Mutating a nanobody against a PIN domain nuclease from the DPANN group

The target was a PIN domain nuclease from the DPANN group, with this sequence: MGKDICLDTDSIIEYLKGRNAALKKLLLDGTEVYTTSISAFELRLRETNIEEVEAFLKDIKILPFDDISSKIASNTFKELKKKGNPIELKDFFIASIAIKNNCKLLTNNKKHFERVGELELA

The starting nanobody, numbered sequentially along its chain, was: QVQLVESGGGLVRPGGSLRLSCAASGSTSGIIYMGWYRQAPGKQRELVARIFDNDEIKYADSVKGRFTISRDNAKNAVYLQMNSLKPEDTAVYYCNAYRLGDPTGSYWGQGTQVTVSS

Folding the sequences together gives this model.
């Protein structure tokens, strides 16, 4: 039994467009998947297809950005800034939630997230 | 650096109990969670239980109601009380800690064997 899988925002968007074979396979295999409250927020900013977004989010668990996540995120931000390898602020939040929950992150942006040393990528 | 030392493993009959202990030493300020993973032969290492510095606890579904994690902050120690043990619980149990700061990282003990057999 492996680690739980957490989805980033782009992975969900590509799935809803029919362009994420990896996620499609996981869901067909009955794998339980998670996403983050950060990704849920981003998805809900959409002006179109909101019904499709809500239907998808209804079927998976949304992990919160809590105080433990904030400690991990701030520490990660400081470490990457010292190394000159900044990533977008929202990505620290997503990574921190995945780390806190012992999840592998499924992402199409592996270059961005591979710099986060404590984060496992699916 | 953080060093983790497990103890309390052993051989026990089905239905029996064991208590695992893990003591952390070294740069222990900044540990935000400690926990237990296990690895059976031919299987991937899996989370068993984890306790955060705010006392939040996560258990694997397979051990809920049978295992209890606790900690002693003064000793930088974490404990796993394992009740109603089943043959499926046979594994090497590893203590794990995640520390923020300098250094940041995940730390692992050497493991302690738990064998549940008739």
């Amino acid at each position: 039994m492996g680690k739980d899988i957490c989805l980033d925002t782009d992975s969900i968007i590509e799935y809803l467009k029919g362009r994420n074979a990896a996620l499609k396979k996981l869901l067909l295999d009955g794998t339980e998947v998670y996403t983050t409250s950060i990704s849920a927020f981003e998805l809900r900013l959409r002006e179109t297809n909101i019904e499709e977004v809500e239907a998808f989010l209804k079927d998976i668990k949304i992990l919160p950005f809590d105080d433990i996540s904030s400690k991990i995120a701030s520490n990660t931000f400081k470490e990457l800034k010292k190394k000159g390898n900044p990533i977008e602020l929202k990505d620290f939040f997503i990574a921190s939630i995945a780390i806190k929950n012992n999840c592998k992150l499924l992402t199409n942006n592996k270059k961005h997230f591979e710099r986060v040393g404590e984060l496992e990528l699916a | 650096q953080v060093q983790l030392v497990e103890s309390g493993g052993g051989l026990v009959r089905p239905g029996g109990s064991l208590r695992l202990s893990c003591a952390a030493s070294g740069s222990t300020s900044g540990i935000i969670y400690m926990g237990w993973y296990r690895q059976a032969p031919g299987k991937q290492r899996e989370l068993v239980a984890r306790i955060f510095d705010n006392d939040e606890i996560k258990y694997a579904d397979s051990v809920k109601g049978r295992f209890t994690i606790s900690r002693d902050n003064a000793k930088n120690a974490v404990y796993l009380q394992m009740n109603s043990l089943k043959p499926e619980d046979t594994a090497v149990y590893y203590c794990n800690a995640y520390r923020l700061g300098d250094p940041t990282g995940s730390y692992w003990g050497q493991g302690t064997q738990v064998t549940v057999s008739s």

All structures and binding outcomes described here came from computational prediction, and none was measured.

The first mutant carried Ile32→Val in CDR1 of the nanobody, where the isoleucine rested against target Ile72. The mutation was predicted to be advantageous, and this mutant became the template, the best design so far and the basis for further mutations. Val32 packed against Ile68 and Lys71 on the same target helix. In CDR3, Tyr98 gained a hydrogen bond to target Asn75, while Thr104 lost its contacts with target Asn75 and Glu79. Removing one methylene group may have let the nanobody settle differently against the helix.

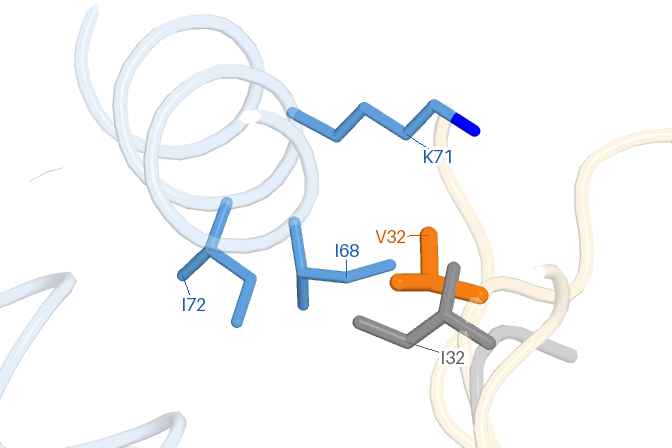
Ile32→Val is shown with target Ile68, Lys71 and Ile72, with the old side chain in gray, the new one in orange and target residues in blue. Throughout, dashed lines are the polar contacts of just the one model drawn; the text follows the consensus of the predictions, so the two can differ.

Lys58→Leu changed a CDR2 residue that lay against target Asn101 and Asn102. The calculation favored it, and Leu58 joined Val32 in the template. The leucine kept only the contact with target Asn101. Since the lysine had been serving as a packing residue in the template, leucine probably did similar work without the cost of partly burying a charge.

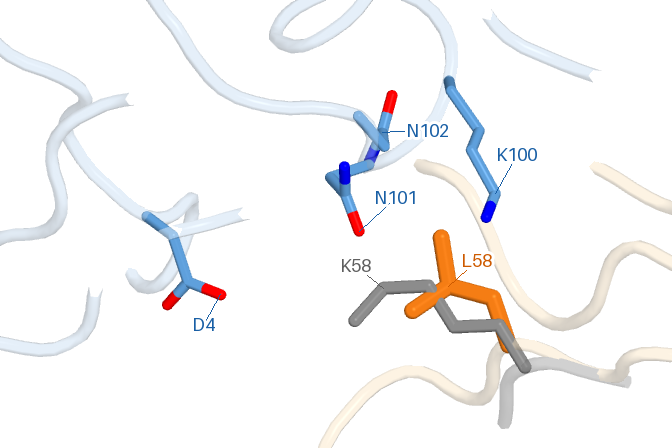
Lys58→Leu is shown with target Asp4, Lys100, Asn101 and Asn102.

Val32→Ile/Phe52→Tyr/Leu58→Lys restored two starting residues and added a hydroxyl to a CDR2 ring. In the template, Val32 touched target Ile68 and Lys71, Phe52 touched target Ile68 and Lys100, and Leu58 touched target Asn101. The combination was predicted to be very damaging and was discarded. Tyr52 kept the ring's packing and hydrogen-bonded to the backbone of target Lys100, but Ile32 returned to target Ile72 and Lys58 made only glancing contacts. Tyr98 lost its bond to target Asn75, although other hydrogen bonds formed. Undoing two favorable mutations probably contributed, so the effect of the tyrosine could not be separated.

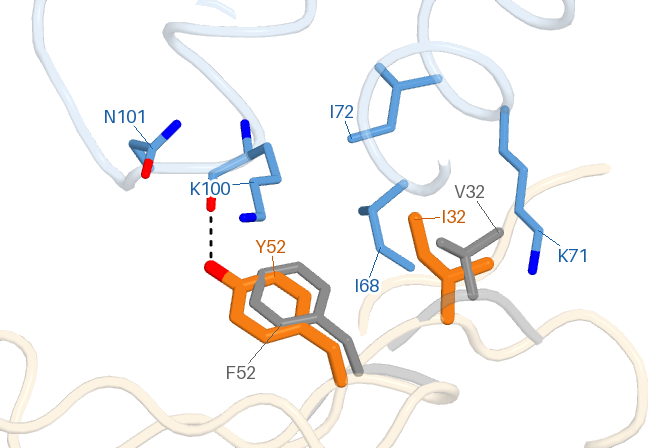
Phe52→Tyr and Val32→Ile are shown with target Ile68, Lys71, Ile72, Lys100 and Asn101.

In CDR3, Ser106→Phe replaced a serine that hydrogen-bonded to Glu118 in a target loop. The calculation disfavored this mutant, and the serine stayed. Phe106 lay against the same glutamate, but a nonpolar ring was probably a poor substitute for a hydroxyl beside a carboxylate.

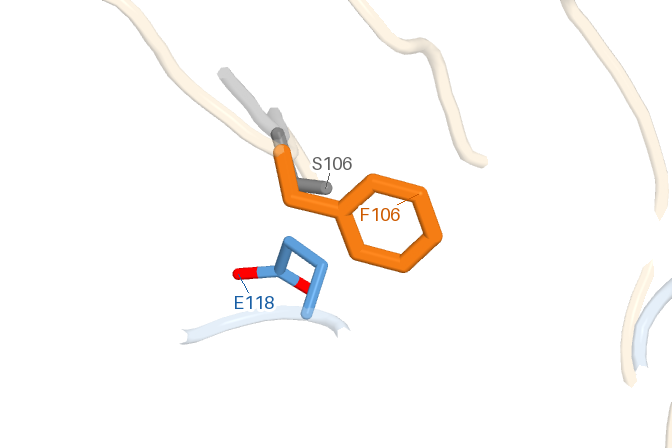
Ser106→Phe is shown beside target Glu118.

The neighboring mutation Gly105→Pro altered a residue that only grazed target Asn75. It was predicted to be tolerated, with essentially no change, and the template kept its glycine. Pro105 packed against target Glu118, and framework Tyr37 gained a hydrogen bond to target Asn102. The loop apparently accepted the more rigid residue, but the added contacts brought no clear benefit.

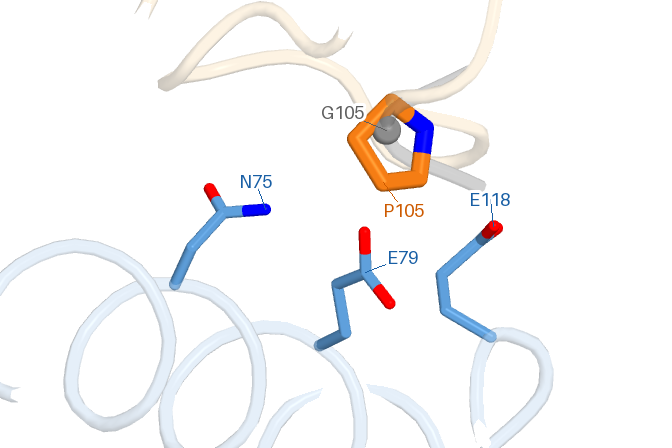
Gly105→Pro is shown with target Asn75, Glu79 and Glu118.

Val32→Lys/Phe52→Gln/Leu58→Pro replaced three hydrophobic residues that together covered target Ile68, Lys71, Lys100 and Asn101. The calculation strongly disfavored the mutant, and the template stood. The nanobody could not be placed reliably on the target, so no new contacts could be read. A positive charge near target Lys71, the loss of an aromatic ring and a proline's constraint on the backbone were all plausible causes.

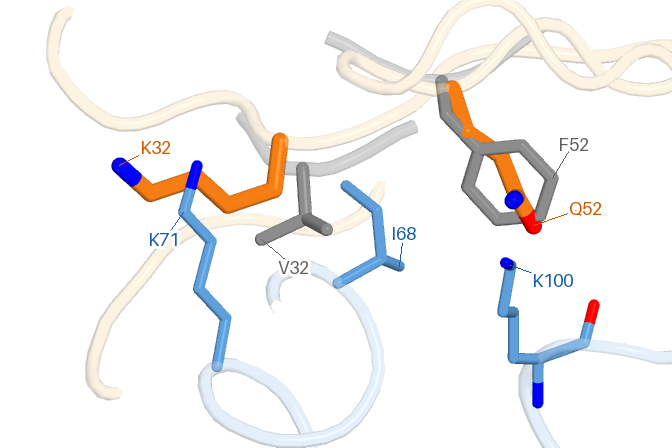
Val32→Lys and Phe52→Gln are laid onto the template's pose beside target Ile68, Lys71 and Lys100.

Tyr33→Ser shortened a CDR1 residue that made only light contact with target Ile72 and Ile99. This single mutation was predicted to be severely damaging and was not kept. Ser33 had no persistent contact with the target. Nanobody Arg50 lost its hydrogen bonds to the backbone of target Ile99 and Lys100, and Val32 lost contact with target Lys71, although Tyr37, Tyr98 and Leu100 gained contacts. The tyrosine ring may have held its neighbors in position, a role that its own sparse contacts would not reveal.

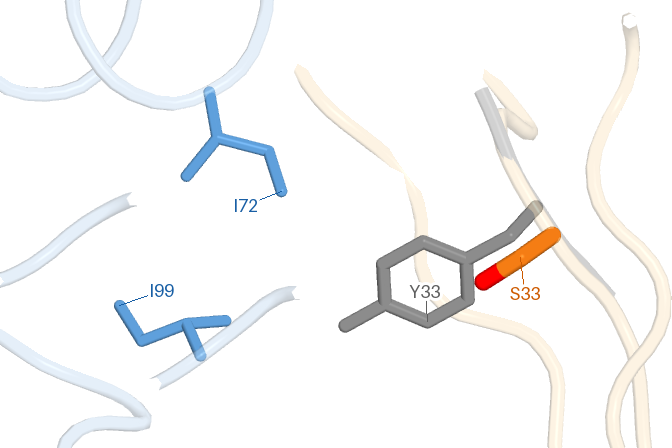
Tyr33→Ser is shown with target Ile72 and Ile99.

The next mutant was Phe52→Tyr/Tyr98→Ala/Gly101→Tyr. Phe52 had rested on target Ile68 and Lys100, and Tyr98 on target Ile72, Asn75 and Glu118. Both Tyr98 and the backbone of Gly101 had hydrogen-bonded to that asparagine. The mutant was heavily disfavored and was set aside. No dependable binding arrangement emerged. Alanine at position 98 would remove a broad packing surface, and tyrosine at 101 might distort the loop, but none of the three mutations was tested alone.

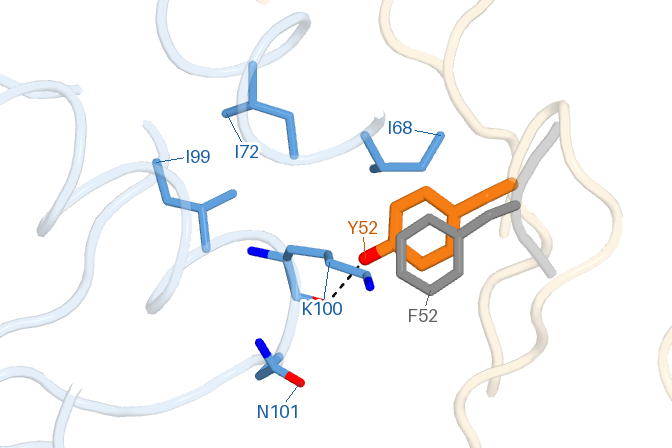
Phe52→Tyr is shown with target Ile68, Ile72, Ile99, Lys100 and Asn101.

Leu100→Asp put a negative charge in CDR3 where leucine had packed against target Lys71 and Asn75. It was predicted to be damaging, so the leucine remained. Asp100 merely brushed target Lys71, Asn75 and Lys78, forming no salt bridge with either lysine. The position seemed to reward nonpolar packing, which the long hydrocarbon stem of a lysine can support, more than a nearby opposite charge.

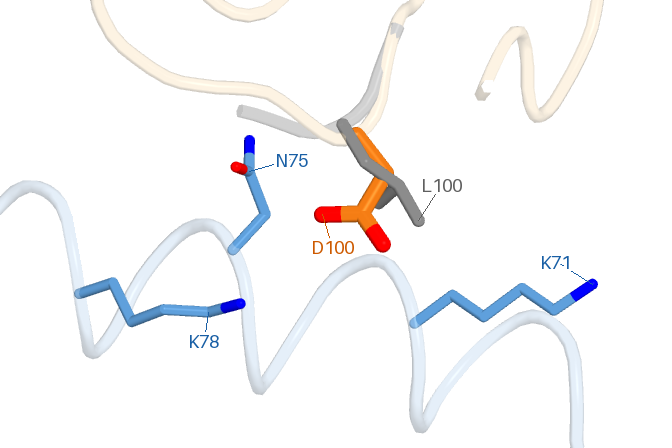
Leu100→Asp is shown with target Lys71, Asn75 and Lys78.

Thr104→Asp introduced the same charge at a residue that now only skimmed target Glu118. The calculation rated it about level with the template, and it was not adopted. Asp104 lay near the like charge of target Glu79. The lack of a clear penalty suggested a peripheral position where water could screen the repulsion.

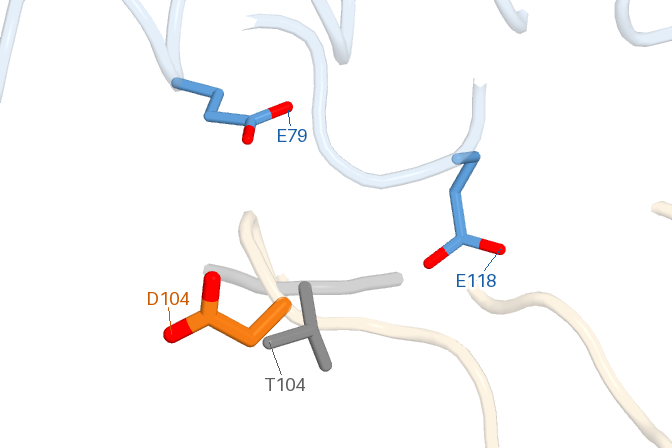
Thr104→Asp is shown with target Glu79 and Glu118.

Phe52→Gln was then made alone, changing the residue that packed against target Ile68 and Lys100. The prediction was for severe damage, and Phe52 was retained. The mutant had no well-defined position on the target. A flexible polar amide presumably could not replace a flat ring against the isoleucine and the lysine stem. This mutation could therefore have been enough to explain the earlier triple mutant that contained it.

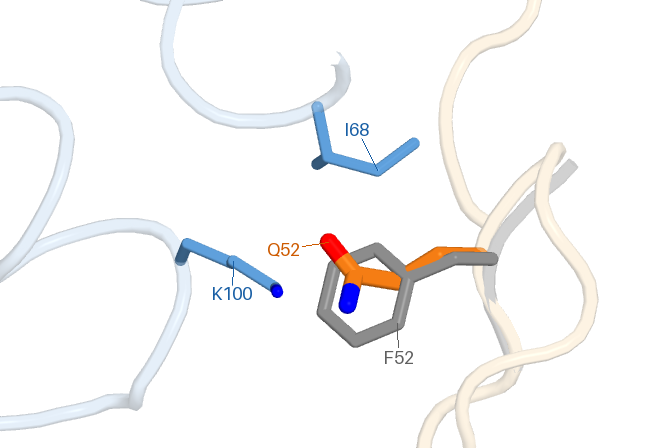
Phe52→Gln is laid onto the template's pose beside target Ile68 and Lys100.

Phe52→Leu/Asn54→Phe/Arg99→Lys changed the same ring along with Asn54, which also touched target Ile68, and Arg99, which lay at the fringe of target Asn75. The calculation strongly disfavored the set, leaving the template unchanged. The modelled complex was too uncertain to assign contacts. Leucine may have lacked the shape needed at position 52, though crowding by Phe54 or an effect of Lys99 could not be excluded.

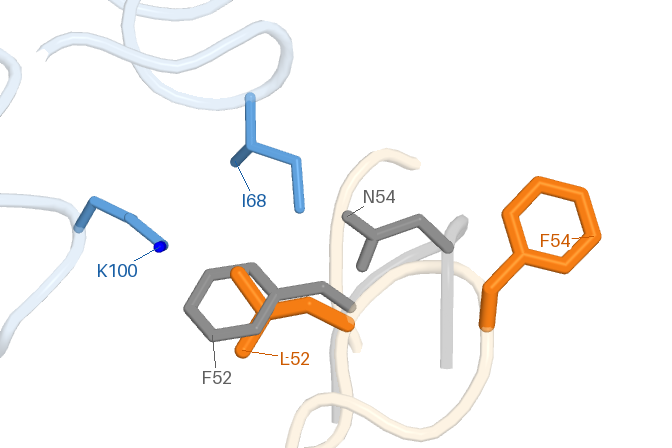
Phe52→Leu and Asn54→Phe are shown with target Ile68 and Lys100.

Asp53→Glu/Asp102→Glu/Gly105→Pro lengthened two acidic side chains and revisited the proline. Asp53 had formed a salt bridge with target Lys71, Asp102 had lightly touched target Asn75 and Glu79, and Gly105 had grazed target Asn75. The mutant was predicted to be advantageous, and all three mutations entered the template. Glu53 kept the salt bridge and added packing against target Ile68 and Lys71, while Val32 lost contact with that lysine. Glu102 packed against target Lys82 and formed a salt bridge with it, and Pro105 again met target Glu118. Because the proline alone had been neutral, the longer reach of one or both glutamates was the likelier explanation, though the three might have acted together.

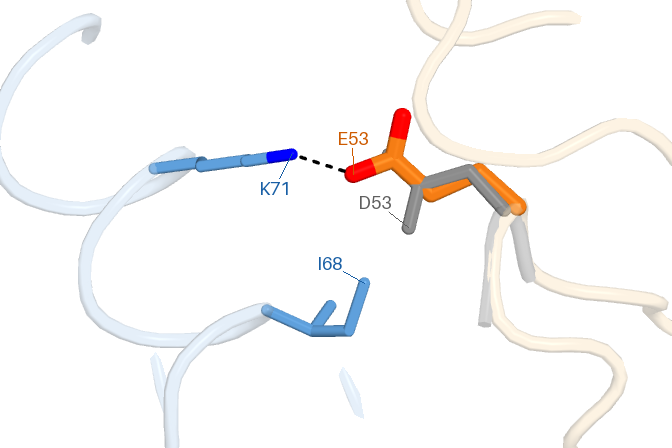
Asp53→Glu is shown with target Ile68 and Lys71.

Arg50→Phe/Leu58→Arg/Tyr98→Gly was made on this new template. Arg50 had hydrogen-bonded to the backbone of target Ile99 and Lys100, Leu58 had touched target Asn101, and Tyr98 had contacted target Ile72, Asn75 and Glu118. The combination was predicted to be highly damaging and was dropped. It yielded no trustworthy arrangement of the two proteins. Phenylalanine cannot donate arginine's side-chain hydrogen bonds, and glycine offers none of tyrosine's surface, so several anchors were probably lost together.

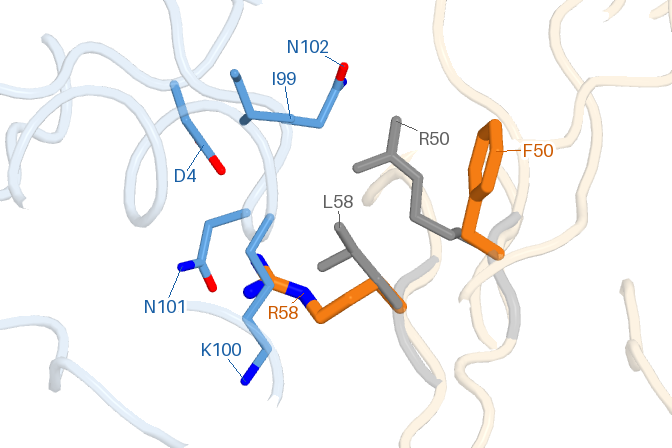
Leu58→Arg and Arg50→Phe are laid onto the template's pose beside target Asp4, Ile99, Lys100, Asn101 and Asn102.

Tyr98→Met exchanged the residue that packed against target Ile72 and Glu118 and hydrogen-bonded to target Asn75. The calculation disfavored it, and the tyrosine stayed. Met98 preserved both packing contacts but not the hydrogen bond, and nanobody Glu102 lost its packing and salt bridge with target Lys82. Hydrophobic bulk thus seemed insufficient here, perhaps because the rigid ring and its hydroxyl also helped to position the rest of CDR3.

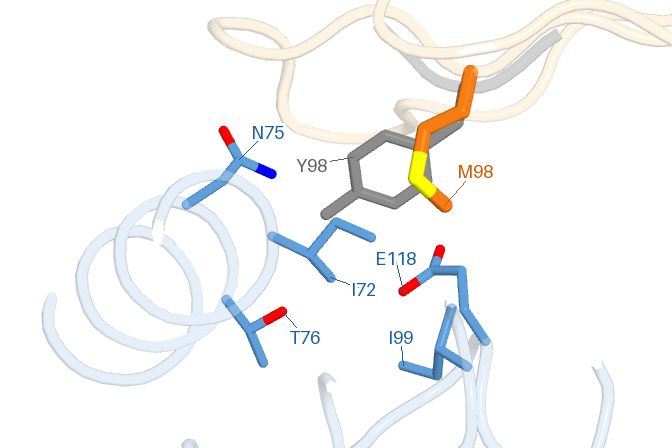
Tyr98→Met is shown with target Ile72, Asn75, Thr76, Ile99 and Glu118.

Asn54→Gly/Pro105→Arg/Ser106→Asn changed one residue that lay against target Ile68 and two that contacted target Glu118. The mutant was strongly disfavored and was not carried forward. Arg105 packed against target Thr76 and Glu118, hydrogen-bonded to the threonine and formed a salt bridge with target Glu79, while Asn106 kept the hydrogen bond to target Glu118. However, Gly54 made no lasting contact, and Tyr98 lost its bond to target Asn75. Those losses, perhaps with greater loop flexibility, may have outweighed the new interactions.

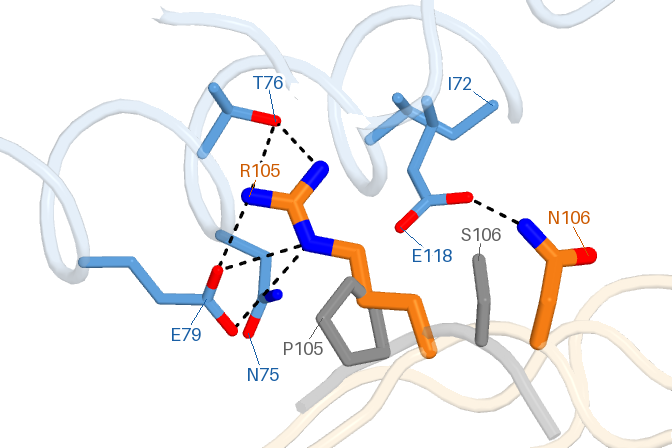
Pro105→Arg and Ser106→Asn are shown with target Ile72, Asn75, Thr76, Glu79 and Glu118.

The best design overall carried Ile32→Val/Asp53→Glu/Lys58→Leu/Asp102→Glu/Gly105→Pro. The calculation favored it over the starting nanobody by a wide margin and modelled its interface with confidence. Its sequence was: QVQLVESGGGLVRPGGSLRLSCAASGSTSGIVYMGWYRQAPGKQRELVARIFENDEILYADSVKGRFTISRDNAKNAVYLQMNSLKPEDTAVYYCNAYRLGEPTPSYWGQGTQVTVSS

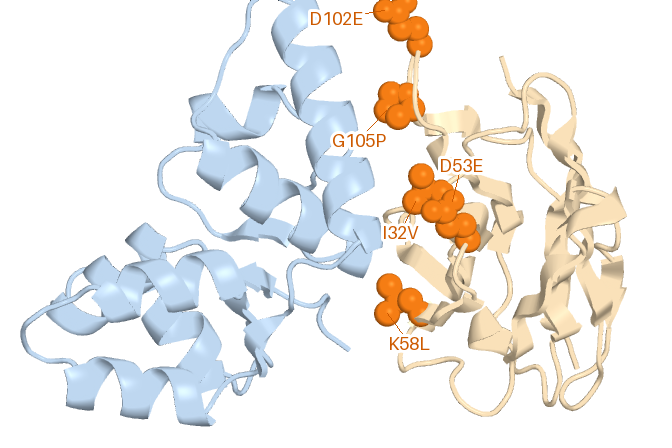
The final complex is shown with the target in pale blue, the nanobody in pale orange and the side chains that differ from the start as orange spheres.

Taken together, the predictions favored a binder that covered target Ile68, Ile72 and the stems of the nearby lysines with nonpolar side chains. Single mutants supported phenylalanine at nanobody position 52, tyrosines at 33 and 98, the compact valine at 32, and leucines at 58 and 100. Around this packing, the favored design made hydrogen bonds from Arg50 to the backbone of target Ile99 and Lys100, from Tyr98 and the Gly101 backbone to target Asn75, and from Ser106 to target Glu118. Glutamates at 53 and 102 paired with target Lys71 and Lys82, although they were favored only as part of a group.

The predictions argued against replacing Phe52 or Tyr33 with smaller polar residues, exchanging Leu100 for a short acid, or trading the hydrogen bonds at 98 and 106 for packing alone. Aspartate at 104 and proline at 105 were each tolerated. New polar contacts did not rescue mutants that had also lost established ones, so the calculation favored extending the interface while keeping its aromatic residues and hydrogen bonds in place.